Designing a nanobody against a plant proteinase inhibitor

The target is a proteinase inhibitor from Mesangiospermae, and the sequence used may be one domain of it. The binder is a nanobody, and residues in both chains are numbered sequentially along the sequences shown.

Target: MSGCPVGKNSWPELVGKDGEGAKTTIERENSNVDAIVLLDGTPVTRDFRCDRVWVWVDSNGHVVRPPTIG

Starting nanobody: EVQLAESGGGLVEPGGSLRLSCAASGRTDGIYQMGWGRQAPGKQRELVATITSKGYTDYVDSVKGRFTISRDNAKNTVYLQMNSLKPEDTAVYYCNALVRGPTGIAEYSWGQGTQVTVSS

Co-folded model of the target and the binder:
Amino acid sequence: MSGCPVGKNSWPELVGKDGEGAKTTIERENSNVDAIVLLDGTPVTRDFRCDRVWVWVDSNGHVVRPPTIG
Amino acid sequence: EVQLAESGGGLVEPGGSLRLSCAASGRTDGIYQMGWGRQAPGKQRELVATITSKGYTDYVDSVKGRFTISRDNAKNTVYLQMNSLKPEDTAVYYCNALVRGPTGIAEYSWGQGTQVTVSS
């Protein structure tokens, strides 16, 4: 877990926003990450990564949790 | 749509090795990660190993140290090297990919499966 670059690593301001727009914002604000939009509840790997942000959305495509590096 | 084609399954004795291959074709530009799942008779399908486009890997605990996932990015192909095979590894092994869907929401795509049987 330690060893991630310092800098912005969480986007709580994006909760409620459109998932695709959130992905664009995240990748613009941190060019080292891929933001991946998933329907909330989709099974994912248990690993931690410094180059990934899960963007969890509801059935309408709106972000339901603060996107965070992990 | 992404198509996933598995190969390399078969019958092997305990302690043996197999190497599975999975080639992705079709709309491969949206693949975030690829991996392998397996389904043993009477059990639910489980994720076994995952590899990302940047090479990060993860494994279910029961295969750590025995299985190695690798990727050839130029060919959109992933491999699963399975060593020290046990009867408990007997299952249909399915390739998967986490793929960006038409709405931007990622979804898993799964292959047709390849049988691995470990039996003395």

Everything reported here, structures and outcomes alike, was computed by a structure prediction model; none of it has been tested in the laboratory.

The first variant carried Tyr56Arg/Gly104Tyr. In the parent, Tyr56, in CDR2, packed against target Arg49 and Asp51, while Gly104, in CDR3, made only slight contact with target Glu20 and Val37. The variant came out behind in the prediction, and the parent was kept. Neither new side chain could be placed reliably, so the contacts do not explain the result. One possible reason is that Arg56 brought a positive charge close to target Arg49, though Gly104Tyr may have contributed as much.

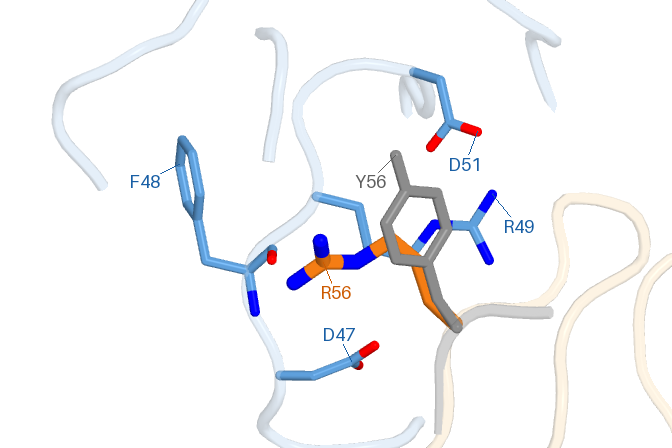
Tyr56Arg laid onto the parent's pose, with the old side chain in gray, the new one in orange and target residues Asp47, Phe48, Arg49 and Asp51 in blue. The close-ups each come from a single predicted structure, whose polar contacts are dashed; a bond that most other predictions lack is treated as absent in the text.

The next variant combined Lys54Arg/Gly101Leu. Lys54, in CDR2, formed a salt bridge with target Asp51; Gly101, in CDR3, had no lasting contact with the target. The predicted effect was neutral, and the parent stayed in place. Arg54 kept the salt bridge to Asp51 and added one to target Asp34, while Leu101 remained without a steady partner. The likely reading is that arginine and lysine, both positively charged, can each serve beside these acidic residues.

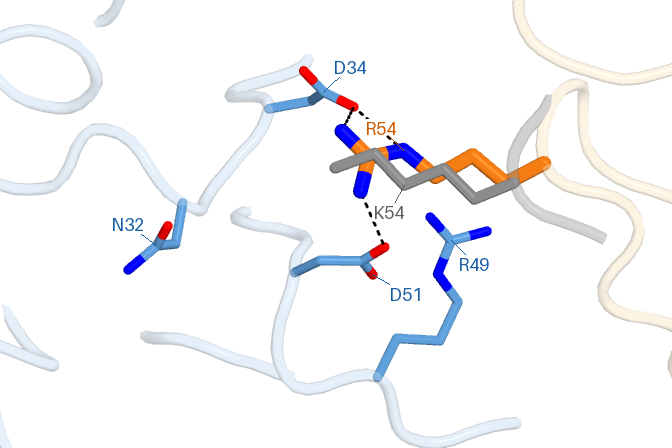
Lys54Arg, with target residues Asn32, Asp34, Arg49 and Asp51.

Three edits followed together: Thr50Ser/Ile105Ser/Tyr108Arg. Thr50, in CDR2, packed on target Thr45. In CDR3, Ile105 sat against target Leu38, Leu39 and Val57, and Tyr108 packed on target Thr42 while its side chain hydrogen-bonded to the backbone of Pro43. The modelled interface deteriorated sharply, and the parent was retained. The model gave no trustworthy position for any of the three new residues. A plausible cause is the loss of greasy surface at position 105, where a small polar serine faced a hydrophobic patch, but the edits were not separated.

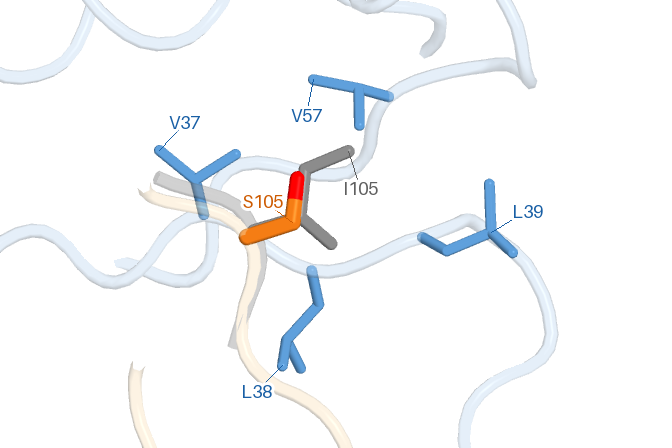
Ile105Ser, with target residues Val37, Leu38, Leu39 and Val57.

Tyr32Met/Gly104His came next. Tyr32, in CDR1, packed on target Ile36, and Gly104 again made only its slight contact with Glu20 and Val37. The variant was predicted to be deleterious, so the parent did not change. Neither replacement settled into a dependable position. Methionine is hydrophobic too, so lost greasiness is not an obvious explanation; the loss of the aromatic ring may matter, but the histidine could equally be responsible.

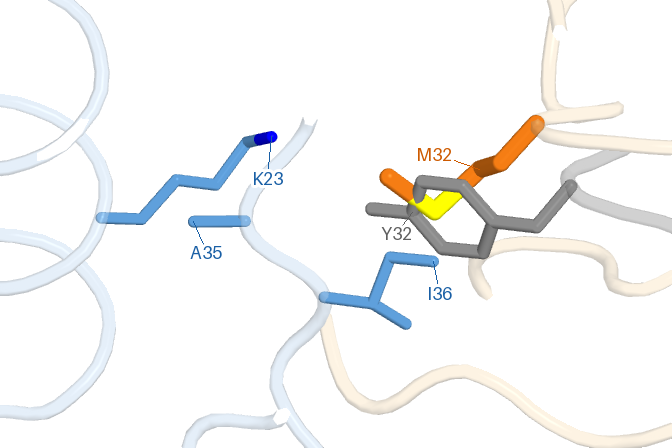
Tyr32Met, with target residues Lys23, Ala35 and Ile36.

The following variant was Ile105Lys/Ala106Val. Ile105 lay on the hydrophobic patch of Leu38, Leu39 and Val57, and its neighbor Ala106 paired backbone to backbone with target Val37. The predicted effect was strongly negative, and the parent carried on. The new residues had no reliable placement. The likeliest reason is that Lys105 would bury a charge against greasy target residues, although the bulkier Val106 was never tested apart from it.

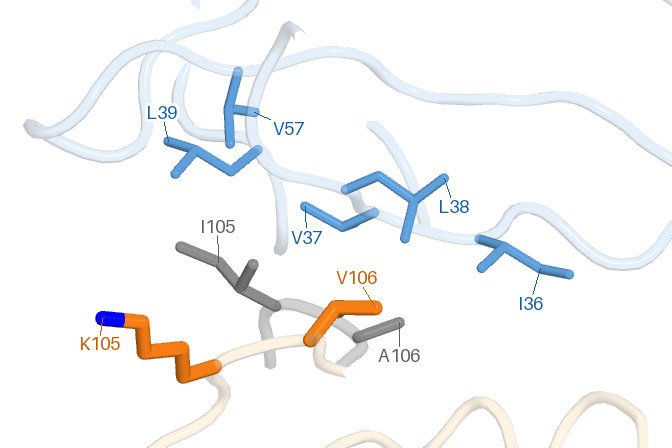
Ile105Lys and Ala106Val laid onto the parent's pose, with target residues Ile36, Val37, Leu38, Leu39 and Val57.

Next came Tyr32Ile/Tyr56Pro/Leu98Lys. Tyr32 packed on target Ile36, Tyr56 on Arg49 and Asp51, and Leu98, in CDR3, on Leu38 and Trp54. This variant fell far behind in the prediction, leaving the parent unchanged. All three replacements were left without a believable position. Placing a charged lysine against Leu38 and Trp54 probably hurt, but the share owed to each edit is unknown.

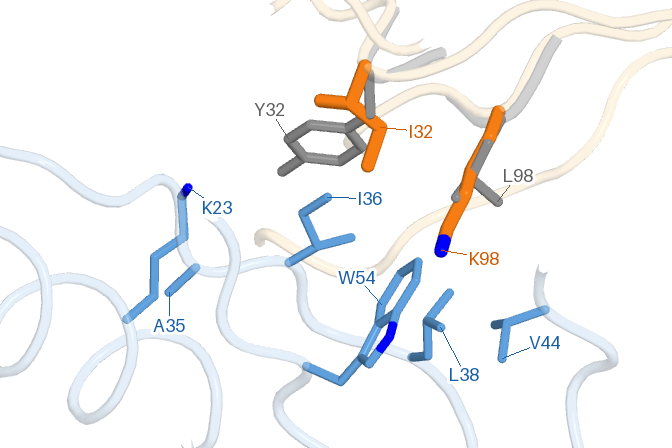
Tyr32Ile and Leu98Lys laid onto the parent's pose, with target residues Lys23, Ala35, Ile36, Leu38, Val44 and Trp54.

The next set was Gln33Glu/Thr52Ser/Lys54Arg. Gln33, in CDR1, only grazed target Arg52 and Trp54. Thr52, in CDR2, packed on and hydrogen-bonded to target Arg49, and Lys54 held its salt bridge with Asp51. The modelled interface improved, and this variant became the new parent. Glu33 formed salt bridges with Arg49 and Arg52, Ser52 hydrogen-bonded to Asp51, and Arg54 paired with Asp34 while packing on Asn32, Val33 and Asp51. Elsewhere, Tyr32 gained a hydrogen bond to Lys23, Thr50 gained one to Arg49, and the backbone of Tyr56 gained one to Arg49. The new negative charge facing two arginines is a likely contributor, but the three edits were not tested separately.

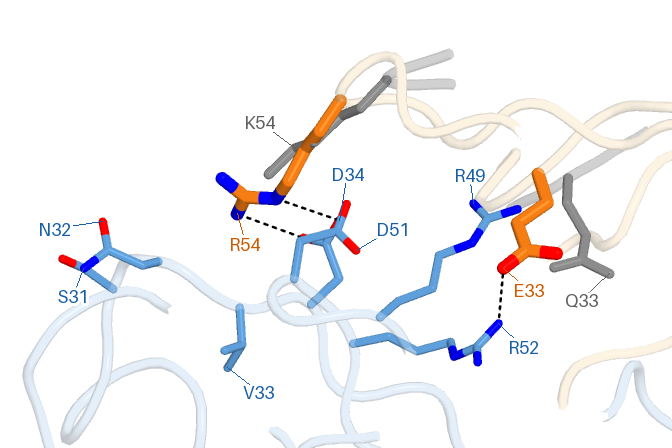
Lys54Arg and Gln33Glu, with target residues Ser31, Asn32, Val33, Asp34, Arg49, Asp51 and Arg52.

Against this new parent, the next variant was Tyr32Asn/Ser52Asp/Tyr56Phe. Tyr32 now hydrogen-bonded to target Lys23 as well as packing on Ile36; Ser52 hydrogen-bonded to Asp51; and Tyr56 packed on Arg49 and Asp51, with its backbone bonded to Arg49. The variant was predicted to be highly deleterious, and the parent was kept. No new side chain had a firm position. Asp52 would set a negative charge near target Asp51, a probable source of repulsion, though the other two edits may share the blame.

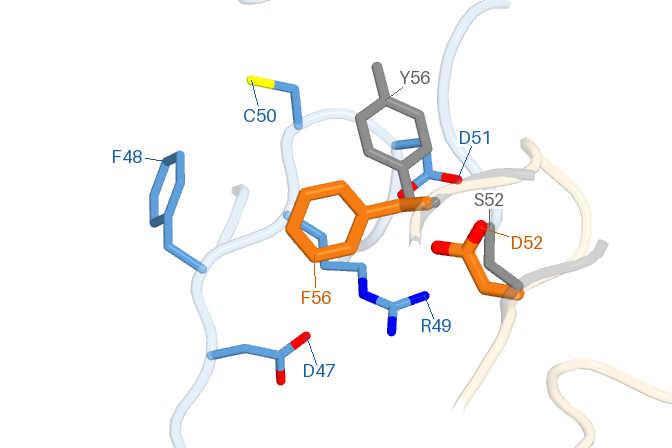
Tyr56Phe and Ser52Asp laid onto the parent's pose, with target residues Asp47, Phe48, Arg49, Cys50 and Asp51.

Ser53Arg/Tyr56Ser was tried next. Ser53, in CDR2, hydrogen-bonded to target Asp34, and Tyr56 had the contacts just described. The pair came out ahead in the prediction and was carried forward as the parent. Arg53 formed a salt bridge with Asp34, despite lying near the like-charged Lys23. Ser56 kept the backbone hydrogen bond to Arg49 and added one from its side chain, while giving up the tyrosine's packing. Exchanging a neutral partner of Asp34 for a positive one probably helped, but the two edits cannot be told apart.

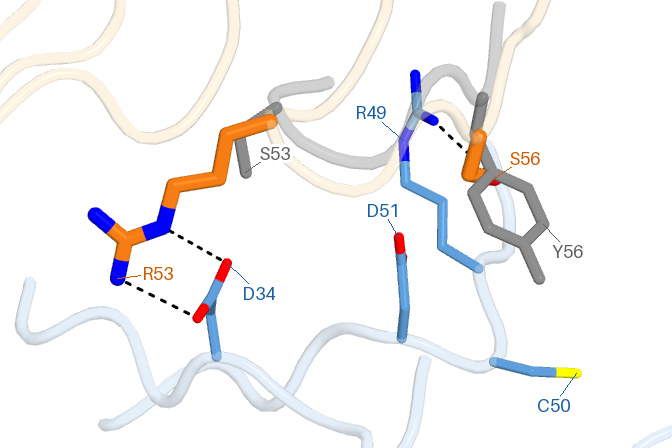
Tyr56Ser and Ser53Arg, with target residues Asp34, Arg49, Cys50 and Asp51.

The next variant held Tyr32Ser/Ile105Phe. Tyr32 hydrogen-bonded to Lys23 and packed on Asp34 and Ile36, and Ile105 rested on Leu38 and Val57. The modelled interface deteriorated, and the parent remained. Phe105 still found hydrophobic company in Val37, Leu39 and Val57, but Ser32 did little more than graze Ile36. The lost tyrosine contacts are the more visible deficit, and so a likely reason, without proving that Phe105 was harmless.

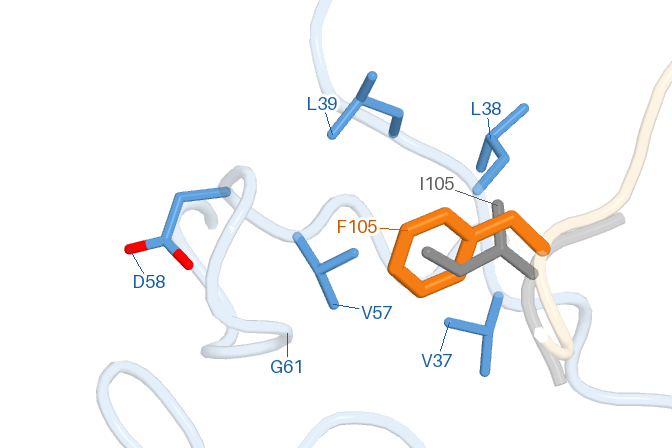
Ile105Phe, with target residues Val37, Leu38, Leu39, Val57, Asp58 and Gly61.

Tyr32Gly/Ile51Gln/Asp58Glu followed. Tyr32 had the same contacts as before; Ile51, in CDR2, hardly met target Arg49; and Asp58, also in CDR2, packed on target Asp47 despite their like charges. The predicted effect was negative, and the parent stood. Gly32 had no steady contact, Gln51 touched Arg49 as lightly as isoleucine had, and Glu58 packed on Asp47 and Arg49. Removing the whole side chain at position 32 is the clearest loss, though the other edits may have played a part.

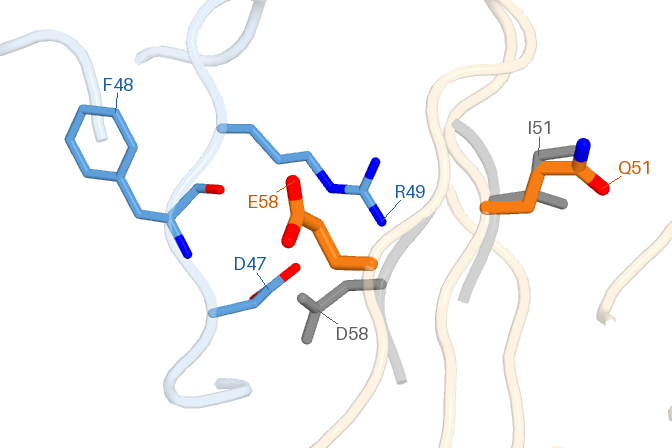
Asp58Glu and Ile51Gln, with target residues Asp47, Phe48 and Arg49.

The same two CDR2 positions were edited again in Ile51Trp/Asp58Ser. As before, Ile51 hardly met Arg49, and Asp58 lay against the like-charged Asp47. This variant was predicted to be beneficial and became the parent. Ser58 still packed on Asp47 and now hydrogen-bonded to it, and Ser56 gained a hydrogen bond to Asp51. Trp51 made no more of Arg49 than isoleucine had. Relief of the charge clash at position 58 is the likelier reason, but Trp51 was not tested alone.

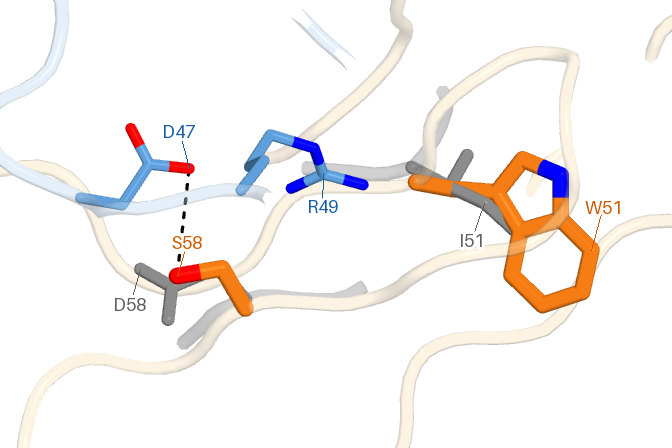
Asp58Ser and Ile51Trp, with target residues Asp47 and Arg49.

Next was Arg53Leu/Leu98Ala. Arg53 held its salt bridge with Asp34 near Lys23, and Leu98 packed on Ile36 and Trp54. The variant fell a long way behind in the prediction, and the parent was unchanged. Neither new residue was placed with any certainty. Leucine cannot form the salt bridge and alanine offers less hydrophobic surface; either loss, or both, could account for the drop.

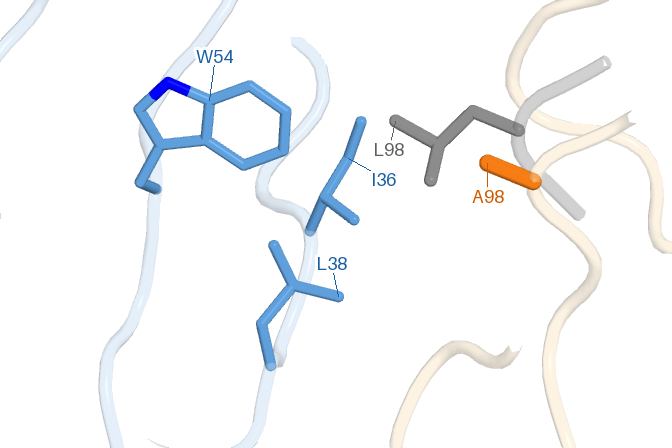
Leu98Ala, with target residues Ile36, Leu38 and Trp54.

Ser58Gly/Arg100Asn came after it. Ser58 packed on and hydrogen-bonded to Asp47, and Arg100, in CDR3, formed a salt bridge with target Glu20. The variant was predicted to be deleterious, and the parent was kept. Gly58 made only faint contact with Asp47 and Arg49, Asn100 had no steady partner, and Glu33 lost its salt bridge with Arg49. The loss of polar and charged pairings probably explains the result, with no way to divide it between the edits.

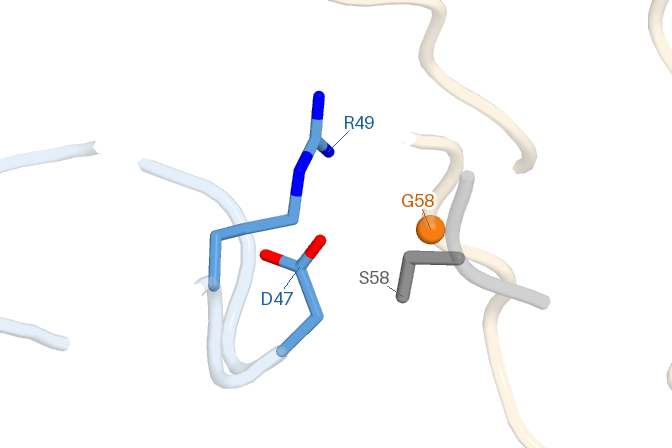
Ser58Gly, with target residues Asp47 and Arg49.

The next variant was Arg53Leu/Arg54Lys. Arg53 paired with Asp34. So did Arg54, whose side chain also hydrogen-bonded to the backbone of Ser31 and Val33 and packed on Asn32, Val33, Asp34 and Asp51. The variant came out behind in the prediction, and the parent stayed. Lys54 kept the packing and the salt bridge but lost the backbone hydrogen bonds, while Leu53 only brushed Asp34. The missing salt bridge at position 53 is a likely cause, perhaps together with the lost bonds at 54.

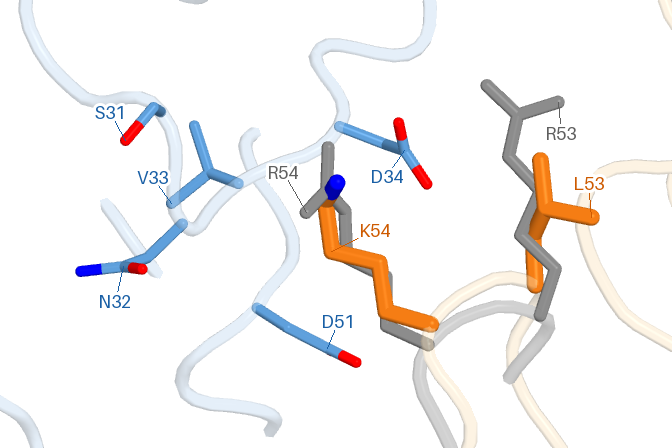
Arg54Lys and Arg53Leu, with target residues Ser31, Asn32, Val33, Asp34 and Asp51.

Arg54Asp/Ile105Phe was then tested. Arg54 had the extensive contacts just listed, and Ile105 packed on Leu38. The modelled interface deteriorated severely, and the parent was retained. Neither replacement had a clear position. Asp54 would put a negative charge among Asp34 and Asp51, so repulsion is the probable reason, though Phe105 may have added to the harm.

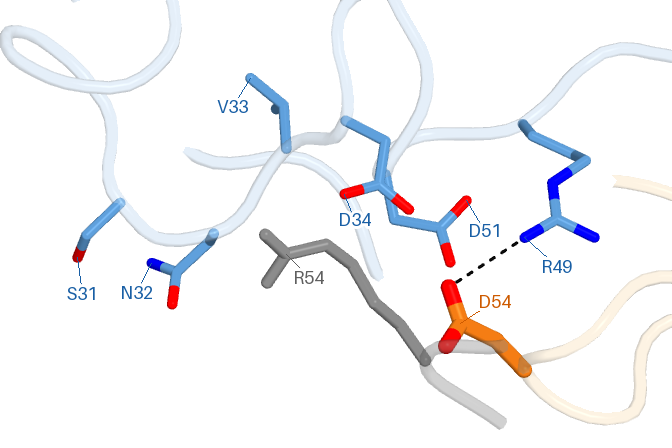
Arg54Asp, with target residues Ser31, Asn32, Val33, Asp34, Arg49 and Asp51.

The best design was therefore the parent established by Ile51Trp/Asp58Ser. It differs from the starting nanobody by Gln33Glu, Ile51Trp, Thr52Ser, Ser53Arg, Lys54Arg, Tyr56Ser and Asp58Ser, and is predicted to be far better, with moderate confidence in its modelled interface.

Final nanobody: EVQLAESGGGLVEPGGSLRLSCAASGRTDGIYEMGWGRQAPGKQRELVATWSRRGSTSYVDSVKGRFTISRDNAKNTVYLQMNSLKPEDTAVYYCNALVRGPTGIAEYSWGQGTQVTVSS

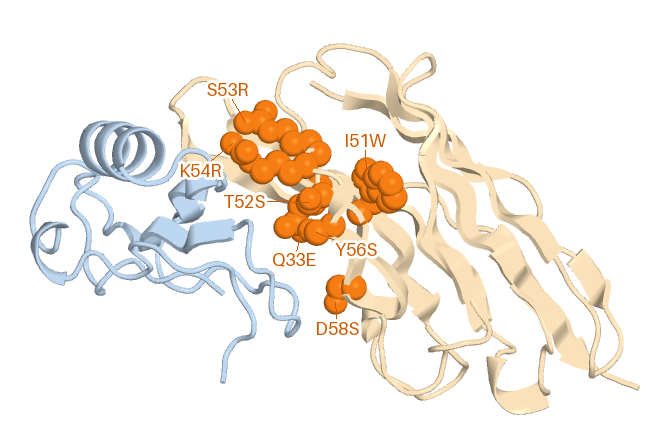
The whole final complex, with the target in pale blue, the binder in pale orange and the side chains that differ from the start as orange spheres.

For this target, the predictions favor matching charge along CDR1 and CDR2. Positions 53 and 54 face target Asp34 and Asp51 and appear to want positive side chains: arginine served at both, lysine was tolerable at 54, and leucine at 53 and aspartate at 54 appeared only in losing variants. Position 33 suits glutamate, which faces Arg49 and Arg52. At position 100, arginine pairs with Glu20, and its one replacement, asparagine, came in a variant that lost.

Small polar side chains look suitable at 52, 56 and 58, near Arg49, Asp51 and Asp47. Serine featured in improved variants at all three, whereas aspartate at 52 and glutamate or glycine at 58 did not.

The hydrophobic contacts come from Leu98, against Ile36 and Trp54, and Ile105, against Leu38. No replacement at either position appeared in an improved variant, and charge there looks especially risky. Tyr32, which touches Lys23, Asp34 and Ile36, likewise had no successful substitute among methionine, isoleucine, asparagine, serine and glycine. Ala106, bonded through its backbone to Val37, and Tyr108, near Val44 and Thr45, are also best left alone on this evidence.

Every variant combined edits, so these preferences are inferences about positions, not isolated effects. The benefit of Trp51 in particular remains unexplained by its contacts.